# Fitting a minibinder to the loops and charges of archaeal NusA

A surface rich in lysine, arginine and glycine poses a mixed chemical problem: a binder has to accommodate long, positively charged side chains alongside bare stretches of backbone. This site on NusA, a probable transcription termination protein from Archaea, offered both, with hydrophobic patches between them. All structures and outcomes described here came from computational prediction, and real binding may differ.

Target sequence: MSEKIKLSPDEFRLLSLFQTVTAADARDCIIDEKMERVIFVVNKGQMGMAIGKGGSNIKQLQNVINKKIELVEHSENPTDFVKNIFNSNIIQEIRINDRMDGTKIALVVADAKKKGLVVGKDGRNVDKARLLAKRYFNITNVLVISPEQLIKSEKM

Starting 65-residue minibinder: DEEELTPEEVAEFVIEMIKSYKENGSIDPDELFSLVNNAVEYLSDNEDDEELAKEIRDAYDKLYE

Predicted complex (target, then binder):
């Protein structure tokens, strides 16, 4: 049974506005004051509708809400969900590992040359991943590593 | 061990993805939108990189003229 997401009145208002502007369904929204953004978790298969032609729906939402809008496609599979947070053209794979203390971590494997782009300005993409992975799958950390670093870690 | 892409190399990478999409649909358009926004945000730290971010944005918007 999935952990139930609690929504504030402001979050309900934002979800209603999202559906009005995009016609797509979002199941969740997070107001991230630290990074000055609103993150919508969009139902599977509806990202294209949410974005709109050339990003037109996102631009309209940003004008109305006056905050950066970011979208993540929902998935019931933890690996796919973490992959959806990042861009498939700049990451190679996702590994979810159990740690000795019983917690889970996600390893985002990316070319060393692209790690900055994956992590994002001020770590915003990794922070988004940590927020959502914890919220949906109780994954307590997300780390960006290179293929070389992955090989070294597996030899332990 | 390899150094990260320069701002110019990031812009070149993303603009080539835009061109490839225009020519043959090589990337999911939702993924392209996401990549463009990520790159523009990543490059927004200083004045020199702002021009690169504008080049990316302009190339993307041209797909929809």
């Amino acid at each position: 049974m999935s952990e139930k997401i609690k929504l504030s009145p402001d979050e309900f208002r934002l979800l209603s506005l999202f559906q009005t502007v995009t016609a797509a369904d979002a199941r969740d929204c997070i107001i991230d004051e630290k990074m000055e953004r609103v993150i919508f978790v969009v139902n599977k298969g509806q990202m294209g509708m949410a974005i709109g032609k050339g990003g037109s729906n996102i631009k309209q939402l940003q004008n109305v809400i006056n905050k950066k809008i970011e979208l993540v496609e929902h998935s019931e599979n933890p690996t796919d969900f973490v992959k959806n947070i990042f861009n498939s053209n700049i990451i190679q794979e996702i590994r979810i590992n159990d740690r000795m203390d019983g917690t889970k971590i996600a390893l985002v494997v990316a070319d060393a040359k692209k790690k900055g782009l994956v992590v994002g300005k001020d770590g915003r993409n990794v922070d988004k991943a940590r927020l959502l992975a914890k919220r949906y799958f109780n994954i307590t950390n997300v780390l960006v590593i290179s293929p070389e670093q992955l090989i070294k870690s597996e030899k332990m | 061990d390899e150094e990260e892409l320069t701002p110019e190399e990031v812009a070149e990478f993303v603009i080539e993805m835009i061109k490839s999409y225009k020519e043959n649909g090589s990337i999911d358009p939702d993924e392209l939108f996401s990549l463009v926004n990520n790159a523009v945000e990543y490059l927004s730290d200083n004045e020199d990189d702002e021009e690169l971010a504008k080049e990316i944005r302009d190339a993307y918007d041209k797909l929809y003229e």

The binder's N-terminal loop initially lay along target residues Lys113 to Gly116, and its first helix met Asn89, Ile90 and Leu117. Its second helix stretched from the target's Met47 and Ile51 to Lys121 and Arg124, while its third faced Lys53, Gly54 and Lys59. Each candidate was made from the working design, the best sequence up to that point, and compared with it.

## Candidate 1: Asn37 to Asp

The Asn37 to Asp change was predicted to help binding. Asn37, on the binder's second helix, had no stable partner, whereas aspartate formed a salt bridge with target Lys68. The two side chains are nearly the same size, so the added negative charge probably explained the gain. Asp37 was carried forward.

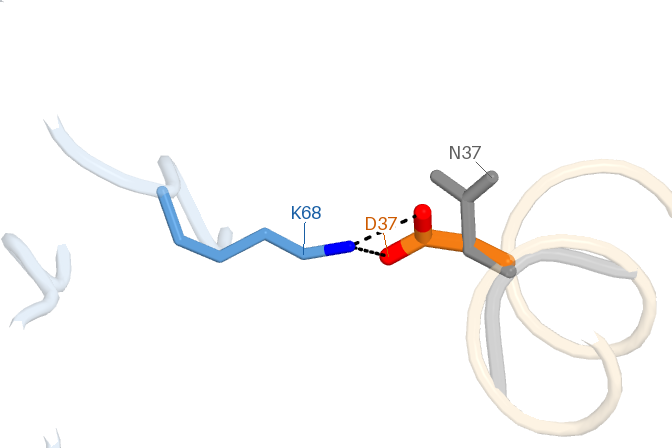
Asn37 to Asp is shown with the old side chain in gray, the new one in orange and target Lys68 in blue. Throughout, dashed lines are the polar contacts of just the one model drawn; some don't hold up in repeat predictions, and the text doesn't count them.

## Candidate 2: Glu4 to Met and Tyr64 to Arg

Together, Glu4 to Met and Tyr64 to Arg were expected to weaken the complex greatly. In the binder's N-terminal loop, Glu4 had hydrogen-bonded to the backbone of target Gly116, a region methionine only grazed. On the third helix, Tyr64 had rested against target Lys53 and Gly54. Arginine kept the Gly54 contact but brought positive charge near target Lys59. Either the lost bond or the repulsion could have mattered, and neither change was kept.

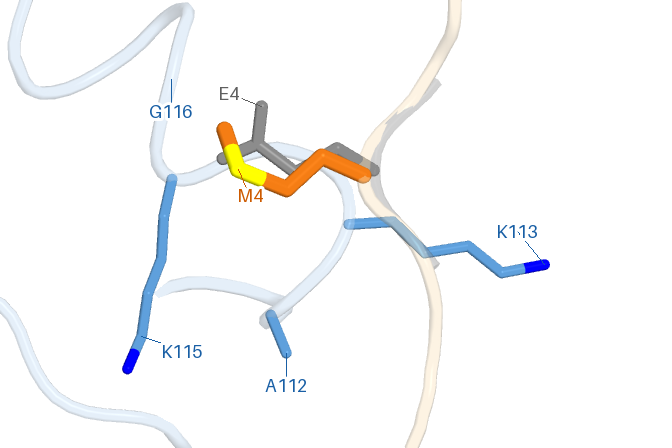
Glu4 to Met is shown beside target Ala112, Lys113, Lys115 and Gly116.

## Candidate 3: Glu4 to Asp and Ser34 to Leu

The predicted affinity with Glu4 to Asp and Ser34 to Leu exceeded that of the working design. The shorter acid preserved the bond to target Gly116. On the second helix, Ser34 had brushed target Asn87, and leucine extended that light contact to Met47 and Ile51.

Elsewhere, binder Phe13 reached target Leu117, binder Glu31 rearranged its hydrogen bonds, and binder Glu41 lost its salt bridge to target Lys68. The gain could not be assigned to either change alone, and both were kept.

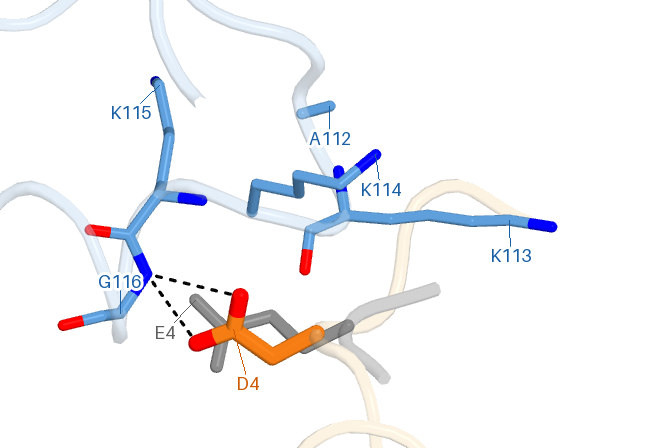
Glu4 to Asp is shown against target residues Ala112 through Gly116.

## Candidate 4: Leu5 to Pro

With Leu5 to Pro on the binder, computed binding went down. Both residues touched target Lys113, but only leucine also made a backbone-to-backbone hydrogen bond with it. Proline lacks an amide hydrogen and restricts loop shape, which may explain why neighboring Asp4 lost its bond to target Gly116 as well. New hydrogen bonds around target Asn87 and Ser88 apparently did not compensate, and the working design stood.

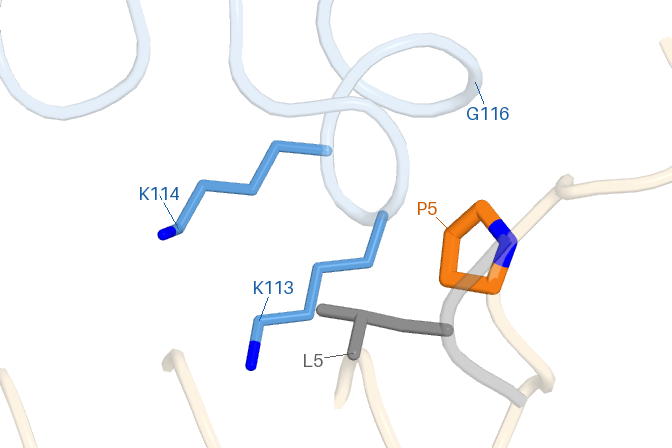
Leu5 to Pro is shown near target Lys113, Lys114 and Gly116.

## Candidate 5: Asp1 to Ser, Asp30 to Ile and Glu41 to Asp

The combination of Asp1 to Ser, Asp30 to Ile and Glu41 to Asp was roughly neutral for predicted binding. Binder position 1 had no lasting contact in either form. On the second helix, Ile30 gave up a hydrogen bond to the backbone of target Gly48 but lay against Met47, Gly48 and Ile51, perhaps an even trade. Asp41 preserved the salt bridge to target Arg124. These changes were set aside.

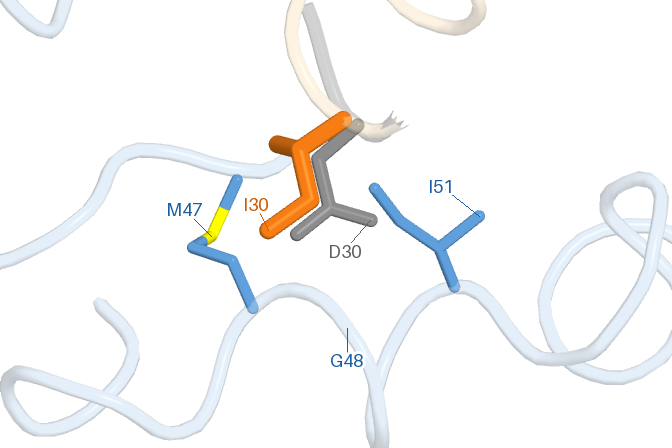
Asp30 to Ile is shown with target Met47, Gly48 and Ile51.

## Candidate 6: Asp1 to Ser, Leu5 to Met and Glu31 to Lys

Asp1 to Ser, Leu5 to Met and Glu31 to Lys were together expected to strengthen the complex. Ser1 lightly touched target Lys113. Met5 retained the backbone bond to that lysine and extended its side-chain contact to target Lys114. On the second helix, Lys31 kept its backbone bond to target Asn87 and bonded to Ser88, although Glu31's bonds to the Asn87 side chain and Ser88 backbone were gone.

Methionine's flexibility may have suited the hydrocarbon stems of the target lysines, but its contribution was not isolated. All three changes entered the working design.

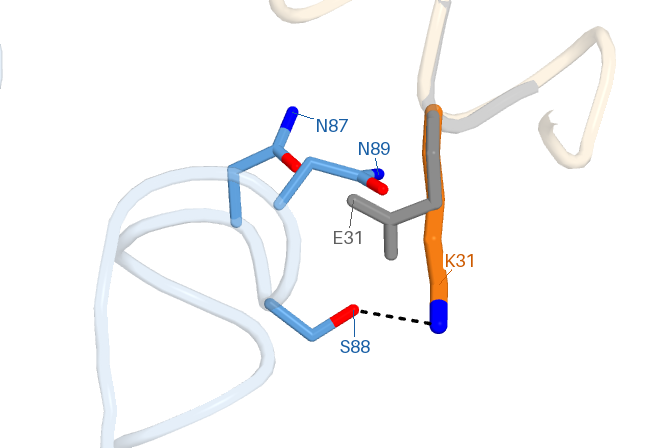
Glu31 to Lys is shown beside target Asn87, Ser88 and Asn89.

## Candidate 7: Leu34 to Phe, Leu35 to His and Ser44 to Met

The modelled affinity with Leu34 to Phe, Leu35 to His and Ser44 to Met trailed that of the working design. Both second-helix leucines had made only glancing contact. Phe34 now settled against target Met47, Ile51, Leu71 and Asn87, while His35 met Ser88 and Ile90 and bonded to the Asn89 backbone.

However, loop residue Met44 lost serine's hydrogen bond to target Lys121, and binder Lys31 lost its bonds to target Asn87 and Ser88. These losses may have outweighed the added packing, and the changes were dropped.

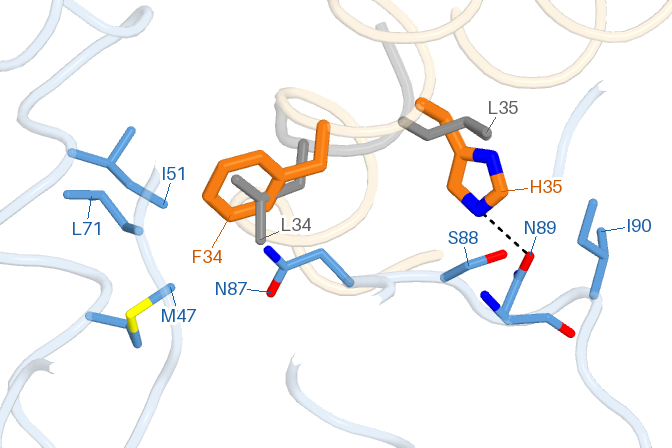
Leu34 to Phe and Leu35 to His are shown among target Met47, Ile51, Leu71 and Asn87 through Ile90.

## Candidate 8: Glu2 to Lys and Tyr60 to Glu

With Glu2 to Lys and Tyr60 to Glu, predicted binding fell sharply. Near the binder's N-terminus, Lys2 removed a like-charge pairing with target Glu148 but found no partner. On the third helix, Glu60 lost tyrosine's contact with target Gly54, and binder Tyr64 slipped off target Lys53. Glycine leaves backbone exposed for a flat ring to cover, so losing the ring was a plausible cause, though not separately tested. Both changes were discarded.

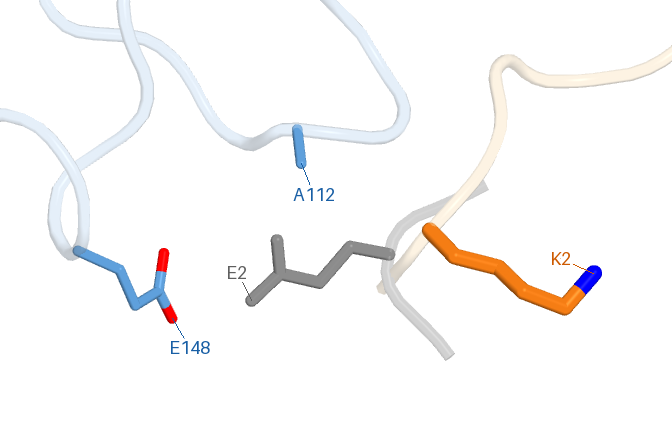
Glu2 to Lys is shown with target Ala112 and Glu148.

## Candidate 9: Glu41 to Lys

The Glu41 to Lys change hurt predicted binding. Reversing this second-helix charge removed the salt bridge to target Arg124. Lysine instead lay against target Lys68 and bonded to the Ile69 backbone, while binder Asp37 lost its bridge to Lys68 and binder Ser44 its bond to Lys121. This basic region seemed to prefer an acid, and Glu41 stayed.

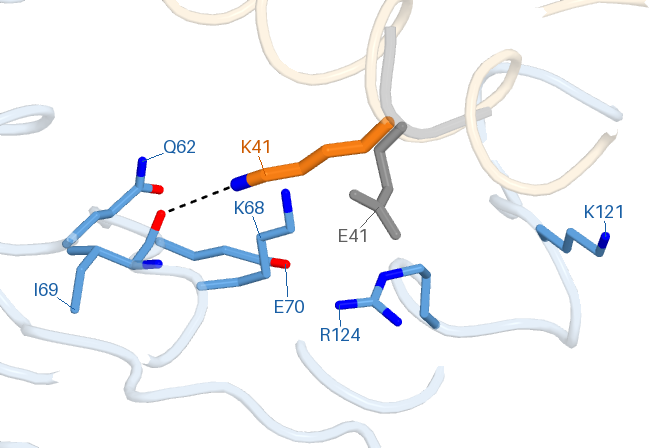
Glu41 to Lys is shown amid target residues including Lys68, Ile69, Lys121 and Arg124.

## Candidate 10: Leu35 to Val and Tyr64 to Glu

Leu35 to Val with Tyr64 to Glu was expected to weaken the complex. Valine met target Asn87 more firmly than leucine had, but binder Met17 lost contact with target Asn89. Glu64 touched target Gly54 yet no longer reached Lys53, and it formed no salt bridge. Tyrosine's broad ring may have been more useful here than a complementary charge, although Val35 could also have contributed. Neither change was retained.

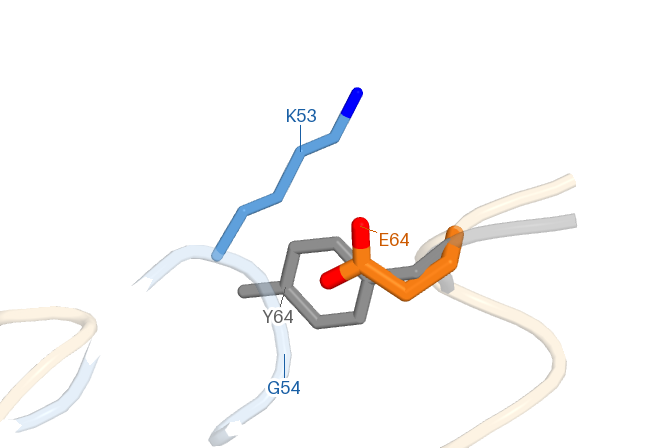
Tyr64 to Glu is shown next to target Lys53 and Gly54.

## Candidate 11: Met5 to Glu

The computed affinity conferred by Met5 to Glu fell short of the working design's. Glutamate still touched target Lys113 and Lys114 and added hydrogen bonds to the Gly116 and Leu117 backbone. Binder Glu9 also gained a salt bridge to Lys113. Yet position 5 lost its backbone bond to Lys113, and binder Asp4 lost its bond to Gly116. The new acid may have displaced its neighbor from a more favorable arrangement, and Met5 remained.

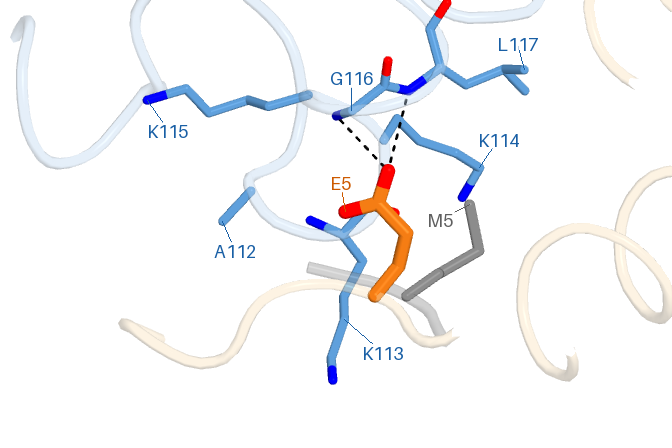
Met5 to Glu is shown along target residues Ala112 through Leu117.

## Candidate 12: Asp4 to Lys, Phe33 to Asp and Leu34 to Ile

With Asp4 to Lys, Phe33 to Asp and Leu34 to Ile, predicted binding dropped steeply. The binder could not be placed reliably, so no new contacts could explain the result. Previously, Asp4 had bonded to target Gly116, second-helix Phe33 had nestled against target Ile51, Gly55 and Ile58, and Leu34 had made only light contact. An acid facing that hydrophobic patch and a lysine among target lysines were both plausible liabilities. None of the changes was kept.

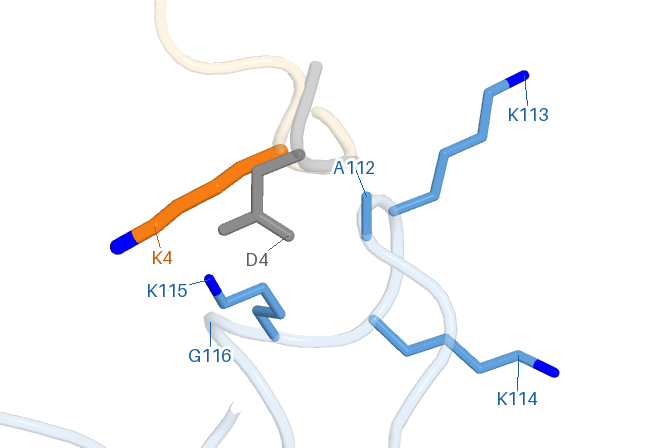
Asp4 to Lys is shown laid onto the earlier design's pose, beside target Ala112 through Gly116.

## Candidate 13: Asp30 to Val and Phe33 to Trp

The Asp30 to Val and Phe33 to Trp changes were about neutral for modelled binding. Valine kept contact with target Met47 and Ile51 without the bond to Gly48. Tryptophan covered target Ile51, Gly55 and Ile58 as phenylalanine had, suggesting that the patch could accommodate a larger ring. The working design was left as it was.

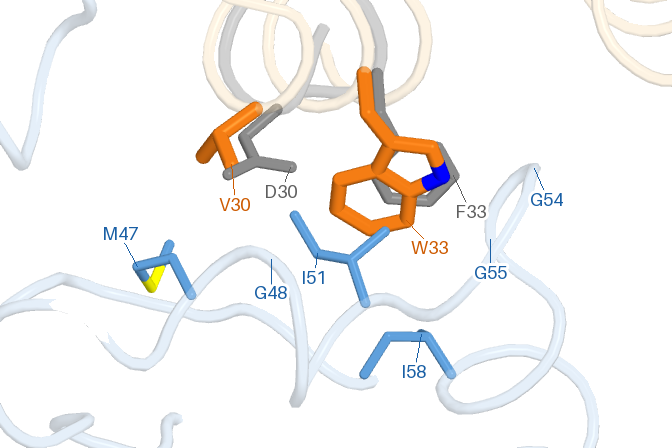
Phe33 to Trp and Asp30 to Val are shown with target Met47, Gly48, Ile51, Gly54, Gly55 and Ile58.

## Candidate 14: Leu35 to Ala, Glu41 to Gln and Tyr60 to Phe

Leu35 to Ala, Glu41 to Gln and Tyr60 to Phe were expected to loosen the complex. Ala35 lost leucine's faint contacts, and Gln41 stayed against target Arg124 without a salt bridge. Phe60 still covered target Gly54. Binder Met17 and Lys31 also lost contacts with the target's Asn87 to Asn89 loop. The missing charge or the disturbed loop contacts could have been responsible, and the candidate was dropped.

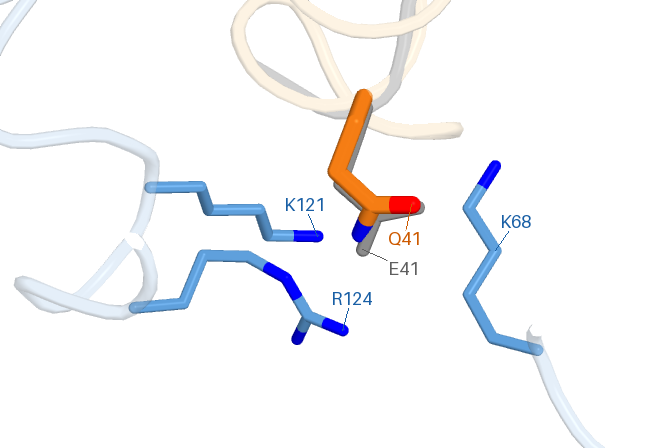
Glu41 to Gln is shown near target Lys68, Lys121 and Arg124.

## Candidate 15: Asp4 to Tyr

The predicted affinity with Asp4 to Tyr trailed that of the working design. Tyrosine leaned on target Lys115 and Gly116 but lacked aspartate's hydrogen bond to the Gly116 backbone. This single change suggested that bulk was a poor substitute for that bond, and Asp4 stayed.

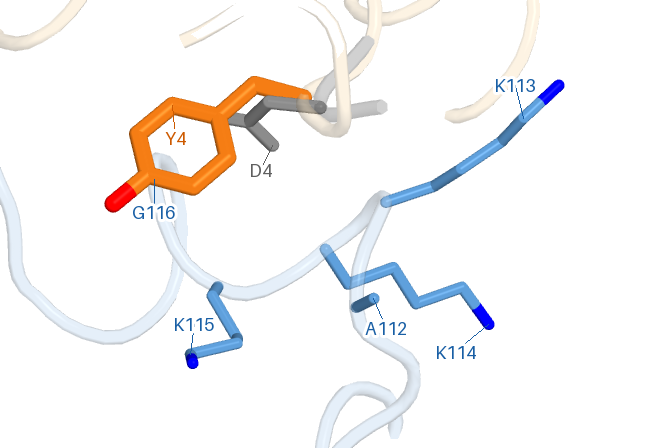
Asp4 to Tyr is shown against target Ala112 through Gly116.

## Candidate 16: Asp4 to Asn

With Asp4 to Asn on the binder, computed binding was essentially flat. Asparagine, similar in shape but uncharged, kept the bond to the backbone of target Gly116. Hydrogen bonding therefore appeared to matter more than charge at this position. The change was not adopted.

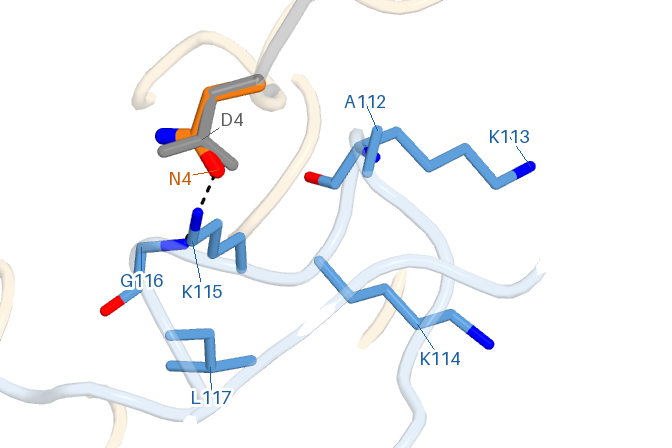
Asp4 to Asn is shown beside target Ala112 through Leu117.

## The final design

Candidate 6 was the best overall, with predicted binding far better than the starting design's. It carried Asp1 to Ser, Glu4 to Asp, Leu5 to Met, Glu31 to Lys, Ser34 to Leu and Asn37 to Asp, and its interface was modelled with confidence.

Final sequence: SEEDMTPEEVAEFVIEMIKSYKENGSIDPDKLFLLVDNAVEYLSDNEDDEELAKEIRDAYDKLYE

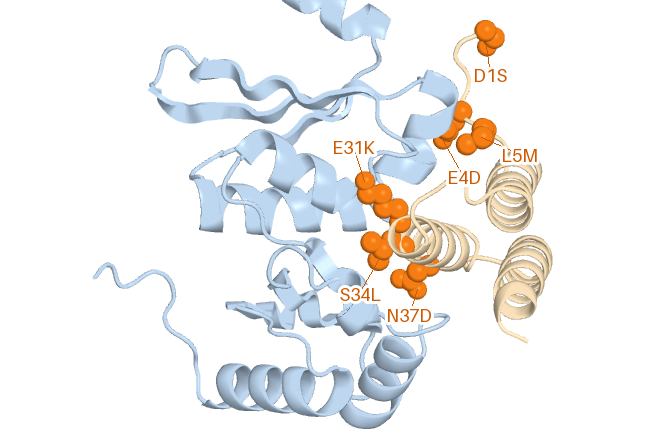
The final complex is shown with the target in pale blue, the binder in pale orange and side chains that differ from the start as orange spheres.

## What this target wanted from a binder

The predictions favored an N-terminal loop hydrogen-bonded to the target's backbone. Binder position 4 suited a hydrogen-bond acceptor such as Asp or Asn facing target Gly116. At position 5, Met or Leu preserved the backbone bond to target Lys113, whereas Pro and Glu lost it and fared worse.

Along the second helix, they favored acids at positions 37 and 41, opposite target Lys68 and Arg124. Evidence from combined changes, and thus less certain, supported an aromatic ring at 33 against target Ile51 and Ile58, and rings at 60 and 64 over target Gly54. Position 30 appeared to tolerate either Asp or a branched hydrophobic residue.

The predictions argued against positive charge at 41, charged replacements for those rings, and changes that disturbed the binder's hold on the target's Asn87 to Asn89 loop. Added contact was no guarantee of improvement when it cost established hydrogen bonds or salt bridges.